The target is a DUF6451 domain-containing protein from Schistosoma, or possibly one domain of it. Its site is mostly helical, with a short stretch of loop, and the binder is a nanobody.

Target sequence: MENVEKFTYLGSIIDEQGGSDADVKARIGKARTAFLQLKNIWNSKQLSTNIKVRIFNTNVKAVLLYGAETWRTTTTTIKKVQVFINSCLRKILNIHWPDTISNSLLWERTNQLPAEEEIRKR

Starting nanobody: QWQLVESGGGLVQAGGSLRLSCTASGFLSRIDYMGWYRQTAGNEREWVAFIGNDGYTYYADSVKGRFTISRDNAKNTVYLQMNSLKPEDTAVYYCAAIVLRGRGRFHWGQGTPVTVSS

Structure prediction before any mutation:
Amino acid sequence: MENVEKFTYLGSIIDEQGGSDADVKARIGKARTAFLQLKNIWNSKQLSTNIKVRIFNTNVKAVLLYGAETWRTTTTTIKKVQVFINSCLRKILNIHWPDTISNSLLWERTNQLPAEEEIRKR
Amino acid sequence: QWQLVESGGGLVQAGGSLRLSCTASGFLSRIDYMGWYRQTAGNEREWVAFIGNDGYTYYADSVKGRFTISRDNAKNTVYLQMNSLKPEDTAVYYCAAIVLRGRGRFHWGQGTPVTVSS
Repeated sequence: MENVEKFTYLGSIIDEQGGSDADVKARIGKARTAFLQLKNIWNSKQLSTNIKVRIFNTNVKAVLLYGAETWRTTTTTIKKVQVFINSCLRKILNIHWPDTISNSLLWERTNQLPAEEEIRKR
Repeated sequence: QWQLVESGGGLVQAGGSLRLSCTASGFLSRIDYMGWYRQTAGNEREWVAFIGNDGYTYYADSVKGRFTISRDNAKNTVYLQMNSLKPEDTAVYYCAAIVLRGRGRFHWGQGTPVTVSS
């Protein structure tokens, strides 16, 4: 029976940075799947931006940030999360090249906090 | 088989009030948002108001302050209290439901006509 050794190996494999980075990567993957599954919502001409952002917060961002209070917040980890969120928000606002806006304006229009702030308040 | 059944439409004079209701039945998944759209002849449906299952409300600018949306989750019923009605509020009002589980789907009622006379 190796269940005890397997738990020990899992505990030993997860280090301060590698464990958090792997969990963040898994969370981004799950959130991306959730976002893509709701494509009909984002593409709807029948929904206002405010409603789309609310749906994003409760069904994508919540998946993304589940357990974030246990993460070791590095610059790289926060940046990956922020890049994903910004990509989703720009798709929700239907912003495509050559039409771009700053991250600050994006967050203002969508009533979003920077990812670092969202993770810290958890 | 799911249904959305609207009621409360009719004829009213400008400045008057109407209360619309819509009851949902037969849905296999939780309804995450319910609300109202309206349509005049030859035009696309226009969003009016939505309410989430958490009670948070959304209104189109053209109806803010005059219309109030509310929801009874136990009865799967949404209400639209329409006050200070204007002739431009004349339309067929459609109940809408959004189910997010799976792919996100819109569901439409059959509509209830509202006429606001001058």

None of these nanobodies has been made or assayed, so every structure and outcome is a prediction. Numbering runs sequentially along each chain, without an antibody scheme. All mutations are in the binder, and each mutant is built on and compared with the reference, the best design so far.

## Mutant 1: F106L

Binder Phe106, in CDR3, rests against target Gln46 and Leu47. What is the predicted effect of F106L on binding?

Positive, and this mutant becomes the reference. Leu106 keeps only the Leu47 contact. Elsewhere, binder Tyr33 gains a hydrogen bond to target Thr58 and binder Leu100 reaches target Leu38, while some other packing on the target loop is lost. The smaller side chain may let the nanobody settle differently against the helices.

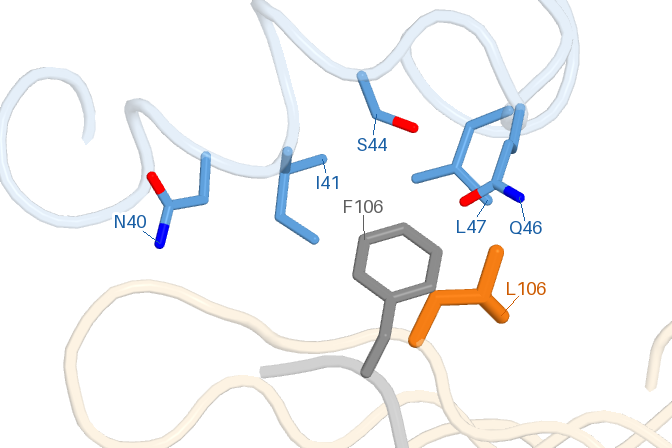
F106L, with the old side chain gray, the new one orange, and target residues including Gln46 and Leu47 blue. The close-ups each come from a single predicted structure, whose polar contacts are dashed; some don't hold up in repeat predictions, and the text doesn't count them.

## Mutant 2: Y56Q

Binder Tyr56, in CDR2, lies against target Arg54. Would Y56Q make the binder better?

Probably not; it looks far worse. The model finds no reliable placement for the nanobody. Glutamine probably cannot replace the broad ring that supports the arginine.

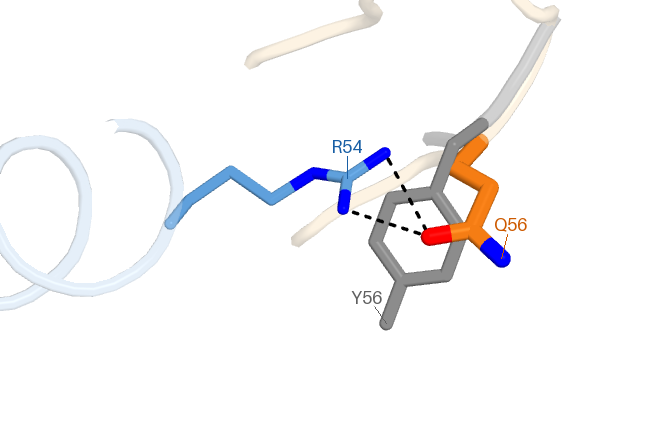
Y56Q beside target Arg54.

## Mutant 3: L28K/Y58D/L106F

In the binder, CDR1 Leu28 has no lasting target contact, CDR2 Tyr58 presses on and hydrogen-bonds to target Asn50, and Leu106 touches target Leu47. Is L28K/Y58D/L106F predicted to be affinity-enhancing, affinity-reducing or affinity-neutral?

Affinity-enhancing, and all three mutations carry forward. Lys28 stays unengaged, Asp58 keeps the hydrogen bond with less bulk, and Phe106 regains target Gln46. Binder Tyr37, Phe50 and Tyr56 add packing, though Tyr33 loses its bond to target Thr58. No single mutation can be credited, especially as leucine was preferred at 106 when changed alone.

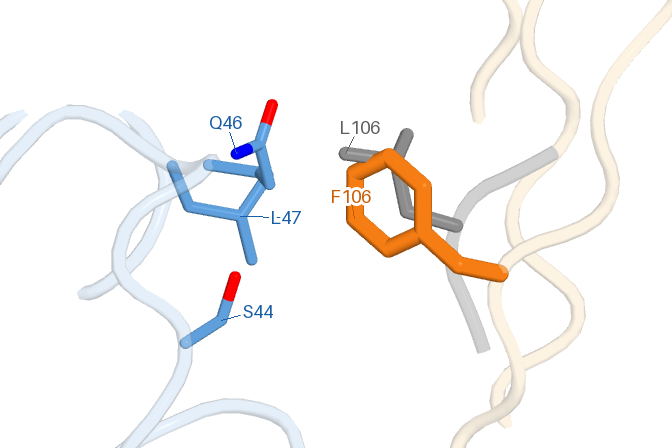
L106F beside target Ser44, Gln46 and Leu47.

## Mutant 4: R103S

Binder Arg103, in CDR3, only grazes the target from Gln37 to Asn40. How does R103S affect the computed thermodynamic favourability of binding?

It is essentially unaffected, so the reference stays. Ser103 brushes much the same stretch, suggesting that the long, charged side chain contributes little.

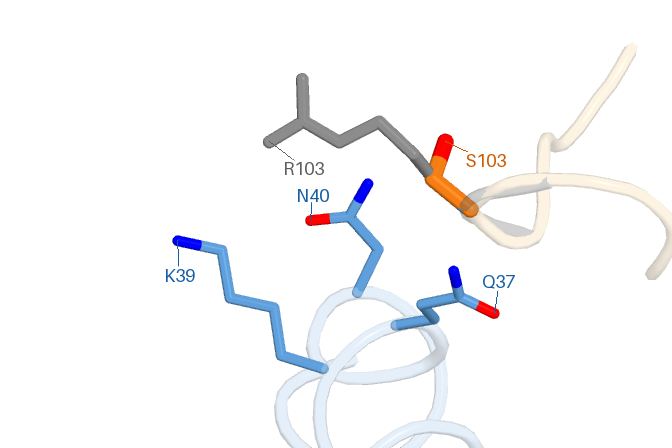
R103S beside target Gln37, Lys39 and Asn40.

## Mutant 5: Y33H

Binder Tyr33, in CDR1, sits against target Arg54 and Ile55. Should Y33H go into the affinity-maturation round?

No; it is predicted to undermine binding. His33 keeps the Ile55 contact but loses Arg54, probably because its smaller ring cannot span both.

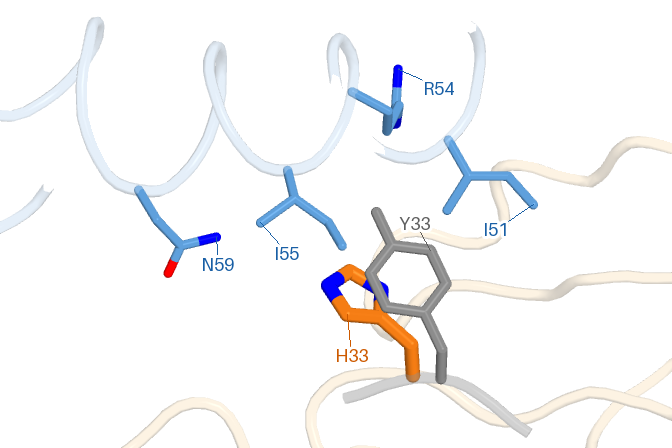
Y33H among target Ile51, Arg54, Ile55 and Asn59.

## Mutant 6: F50Y/I98T/G102L

Binder Phe50, in CDR2, contacts target Leu47 and Ile51. In CDR3, Ile98 also meets Leu47, and Gly102 skims target Gln37 and Leu38. What happens to predicted affinity when F50Y/I98T/G102L is introduced?

It falls sharply, and no dependable bound arrangement emerges. Two new hydroxyls beside a hydrophobic patch may be costly, as may bulk at 102, but their effects cannot be separated.

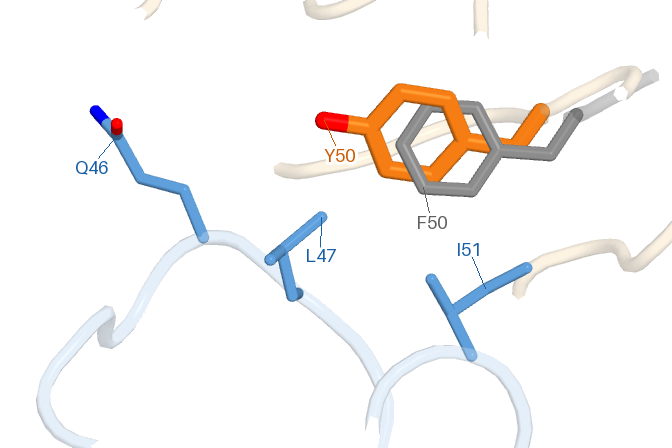
F50Y beside target Gln46, Leu47 and Ile51.

## Mutant 7: R103G

Binder Arg103 still lies lightly along the target from Gln37 to Asn40. What is the modelled effect of R103G on binding?

Neutral, and the reference keeps arginine. Gly103 makes only faint contacts in the same region. As with serine, this side chain appears dispensable.

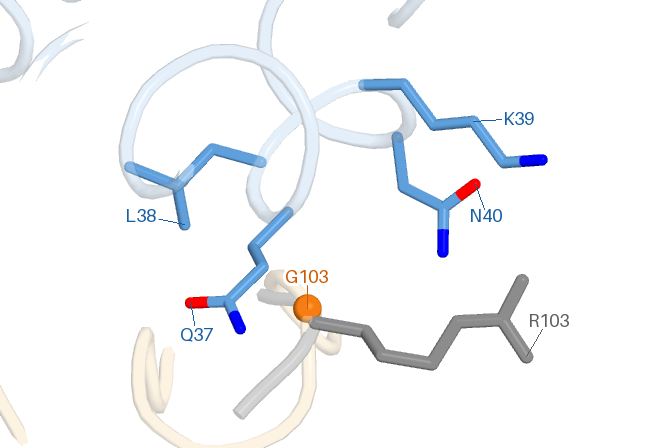
R103G beside target Gln37, Leu38, Lys39 and Asn40.

## Mutant 8: G104P

Binder Gly104, in CDR3, just brushes target Leu38, Asn40 and Ile41. Would G104P improve the binder?

Probably not; it looks worse. Pro104 packs more firmly against Leu38 and Ile41, so the contacts do not explain the decline. Proline may restrict a backbone shape that CDR3 needs.

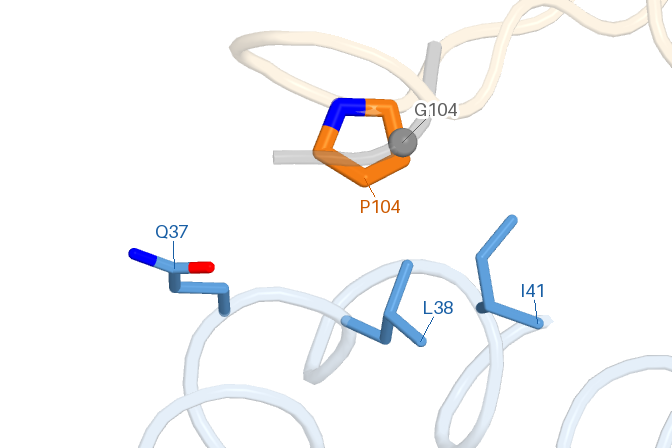
G104P beside target Gln37, Leu38 and Ile41.

## Mutant 9: Y56D/L100T

Binder Tyr56 touches target Ile51 and Arg54, while CDR3 Leu100 nestles among target Leu38, Ile41 and Ile55. Is Y56D/L100T expected to enhance affinity, reduce it or leave it alone?

It is expected to reduce it greatly, and the nanobody cannot be placed with confidence. Both mutations put small polar groups where larger side chains covered hydrophobic surface, so either could be responsible.

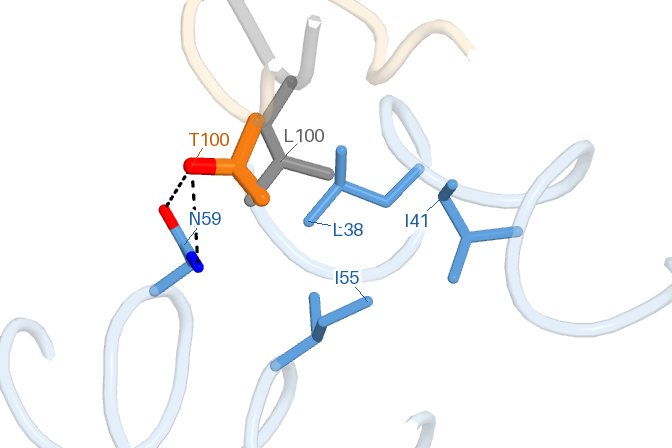
L100T among target Leu38, Ile41, Ile55 and Asn59.

## Mutant 10: Y56Q/G102N/R103S

Binder Tyr56 leans on target Ile51 and Arg54, while binder Gly102 and Arg103 skim the helix around target Leu38. How does Y56Q/G102N/R103S affect the computed favourability of binding?

It goes down steeply. Gln56 still touches Arg54 and makes a backbone hydrogen bond with it, Ser103 makes another with target Asn40, and Asn102 grazes Asn40. However, Arg54 loses its salt bridge to binder Asp54 and its packing with binder Tyr33. Y56Q is the likeliest cause, since alone it does badly while R103S is neutral.

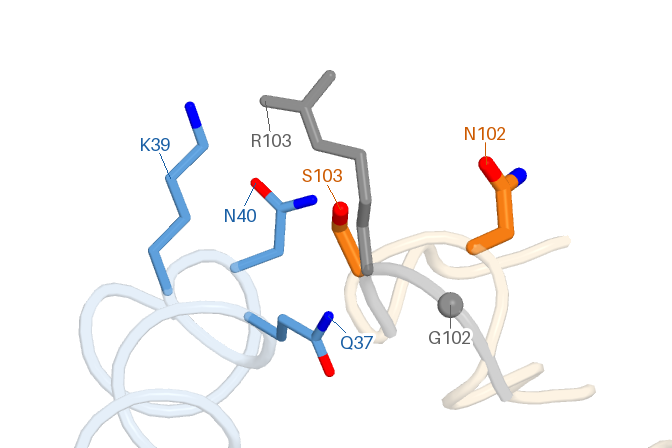
R103S and G102N beside target Gln37, Lys39 and Asn40.

## Mutant 11: Y56F/L100D/G102N

Binder Tyr56 meets target Ile51 and Arg54, and binder Leu100 covers target Leu38, Ile41 and Ile55, with CDR3 Gly102 at the fringe. Does Y56F/L100D/G102N belong in the affinity-maturation round?

No; it is predicted to weaken binding severely, leaving no trustworthy pose. Phe56 retains a ring, so suspicion falls mainly on placing charged Asp100 in a hydrophobic patch, although that mutation is not tried alone.

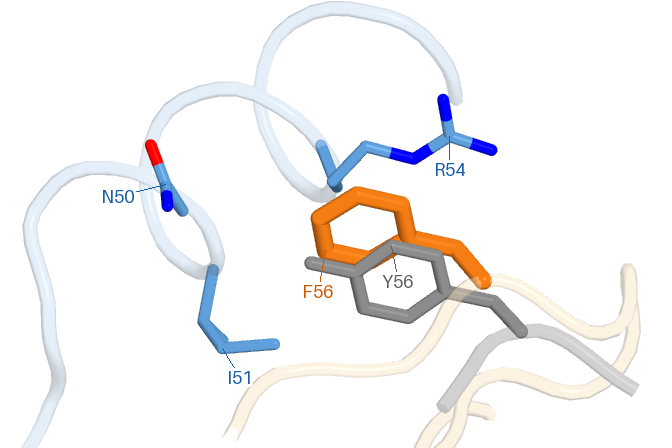
Y56F beside target Asn50, Ile51 and Arg54.

## Mutant 12: Y56W/F106L

Binder Tyr56 rests on target Ile51 and Arg54, and binder Phe106 on target Gln46 and Leu47. What happens to modelled affinity with Y56W/F106L?

It rises, and this mutant becomes the reference. Trp56 and Leu106 keep the same partners, so the contacts alone do not explain the gain. The larger ring may cover Ile51 and Arg54 better, but F106L helps alone in mutant 1 and could account for the improvement.

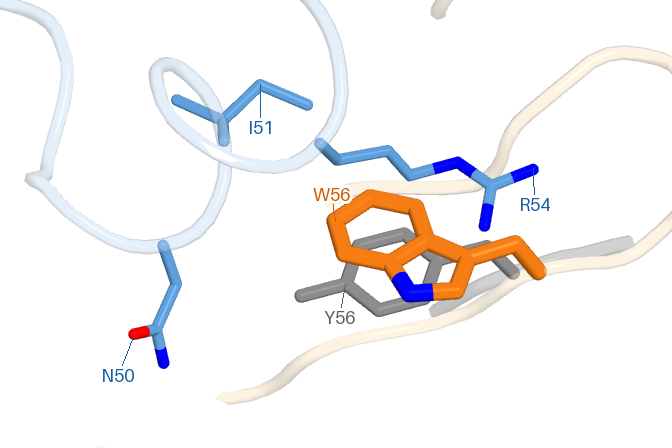
Y56W beside target Asn50, Ile51 and Arg54.

## Mutant 13: Y33E/D58H/R103S

Binder Tyr33 now contacts target Ile51, Arg54 and Ile55 and hydrogen-bonds to Arg54. Binder Asp58 hydrogen-bonds to target Asn50, while CDR3 Arg103 remains peripheral. What is the predicted effect of Y33E/D58H/R103S on binding?

Strongly negative, with no reliable complex. Replacing the Tyr33 ring with a charge beside two isoleucines is a plausible cause, and His58 may also disturb the bond to Asn50.

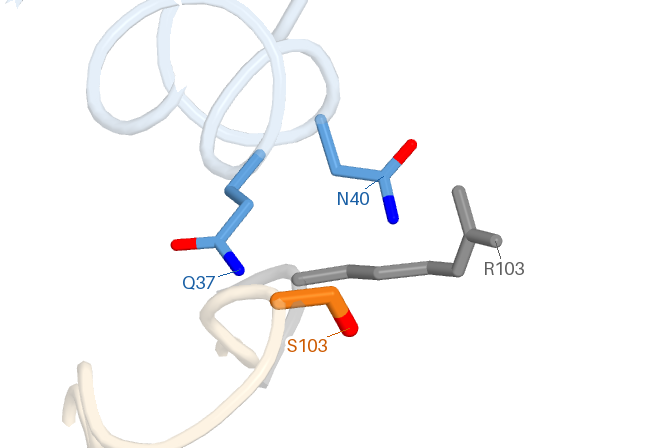
R103S beside target Gln37 and Asn40.

## Mutant 14: Y33N

Binder Tyr33 spans target Ile51, Arg54 and Ile55. Would Y33N make a better binder?

Probably not; it looks worse. Asn33 reaches only Ile51, and the hydrogen bond to Arg54 disappears. Like histidine, asparagine seems too small to cover this helical face.

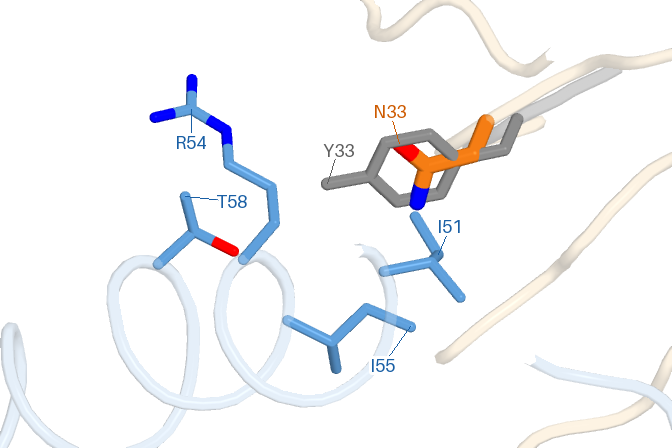
Y33N among target Ile51, Arg54, Ile55 and Thr58.

## Mutant 15: D54W/G104L/R105V

Binder Asp54, in CDR2, forms a salt bridge with target Arg54, while CDR3 Gly104 and Arg105 make glancing contacts around target Ile41. Is D54W/G104L/R105V computed to be affinity-enhancing, affinity-reducing or affinity-neutral?

Strongly affinity-reducing. The nanobody shifts, and although Val105 settles against Ile41, neither Trp54 nor Leu104 holds a target contact. The lost salt bridge probably matters, and replacing Gly104 may add strain.

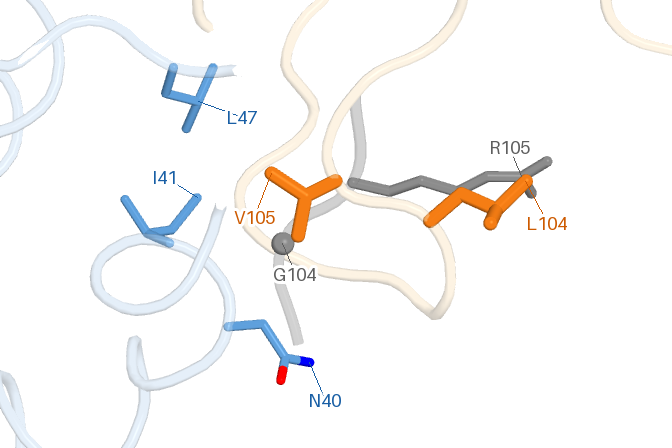
G104L and R105V near target Asn40, Ile41 and Leu47, with the old binder laid onto the new pose.

## Mutant 16: Y33A/F50I/D54E

Binder Tyr33 covers target Ile51, Arg54 and Ile55, binder Phe50 meets target Leu47 and Ile51, and binder Asp54 pairs with Arg54. How does Y33A/F50I/D54E affect the predicted favourability of binding?

It goes down a long way. Ala33 loses steady contact, Ile50 keeps only Ile51, and Glu54 merely grazes target Thr58. Binder Trp56 also leaves Ile51, and binder Asp58 loses its hydrogen bond. Removing two rings probably loosens the fit, and keeping the negative charge does not preserve the salt bridge here.

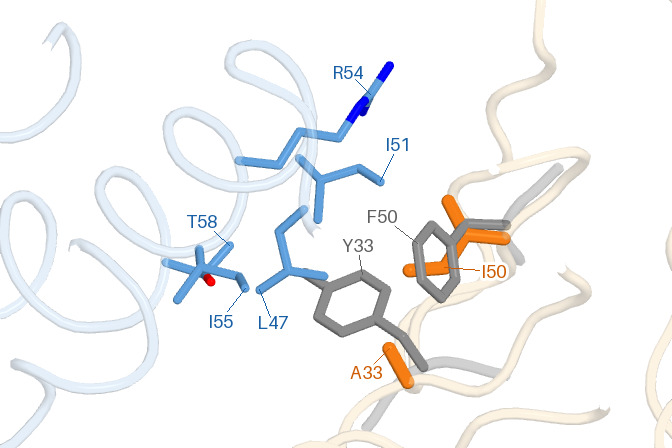
Y33A and F50I among target Leu47, Ile51, Arg54, Ile55 and Thr58.

## Which design is best overall?

Mutant 12 is predicted to be far better than the start, from which it differs by L28K/Y56W/Y58D/F106L. Its interface is modelled with confidence.

Final nanobody: QWQLVESGGGLVQAGGSLRLSCTASGFKSRIDYMGWYRQTAGNEREWVAFIGNDGWTDYADSVKGRFTISRDNAKNTVYLQMNSLKPEDTAVYYCAAIVLRGRGRLHWGQGTPVTVSS

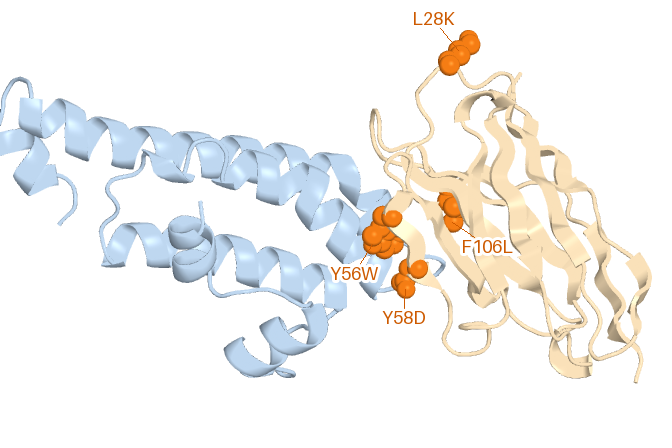
The whole final complex, with the target pale blue, the binder pale orange, and side chains that differ from the start as orange spheres.

## What does this target want from a binder?

Around target Ile51, Arg54 and Ile55, the predictions favor large aromatic side chains: binder Tyr33, and tryptophan or tyrosine at 56. Beside them, binder Asp54 supplies a salt bridge to target Arg54, and binder Asp58 a hydrogen bond to target Asn50.

Elsewhere they favor hydrophobic packing, although the evidence comes mostly from combined mutations. Binder Leu100 sits among target Leu38, Ile41 and Ile55, while binder Phe50, Ile98 and Leu106 surround target Leu47. Framework Tyr37 and Trp108, which are never varied, hold target Gln46.

Binder position 103 tolerates small residues without gain. The changes to avoid are smaller polar residues at binder positions 33 and 56, proline at 104 and, less certainly, polar groups at 50, 98 or 100 and replacement of Asp54.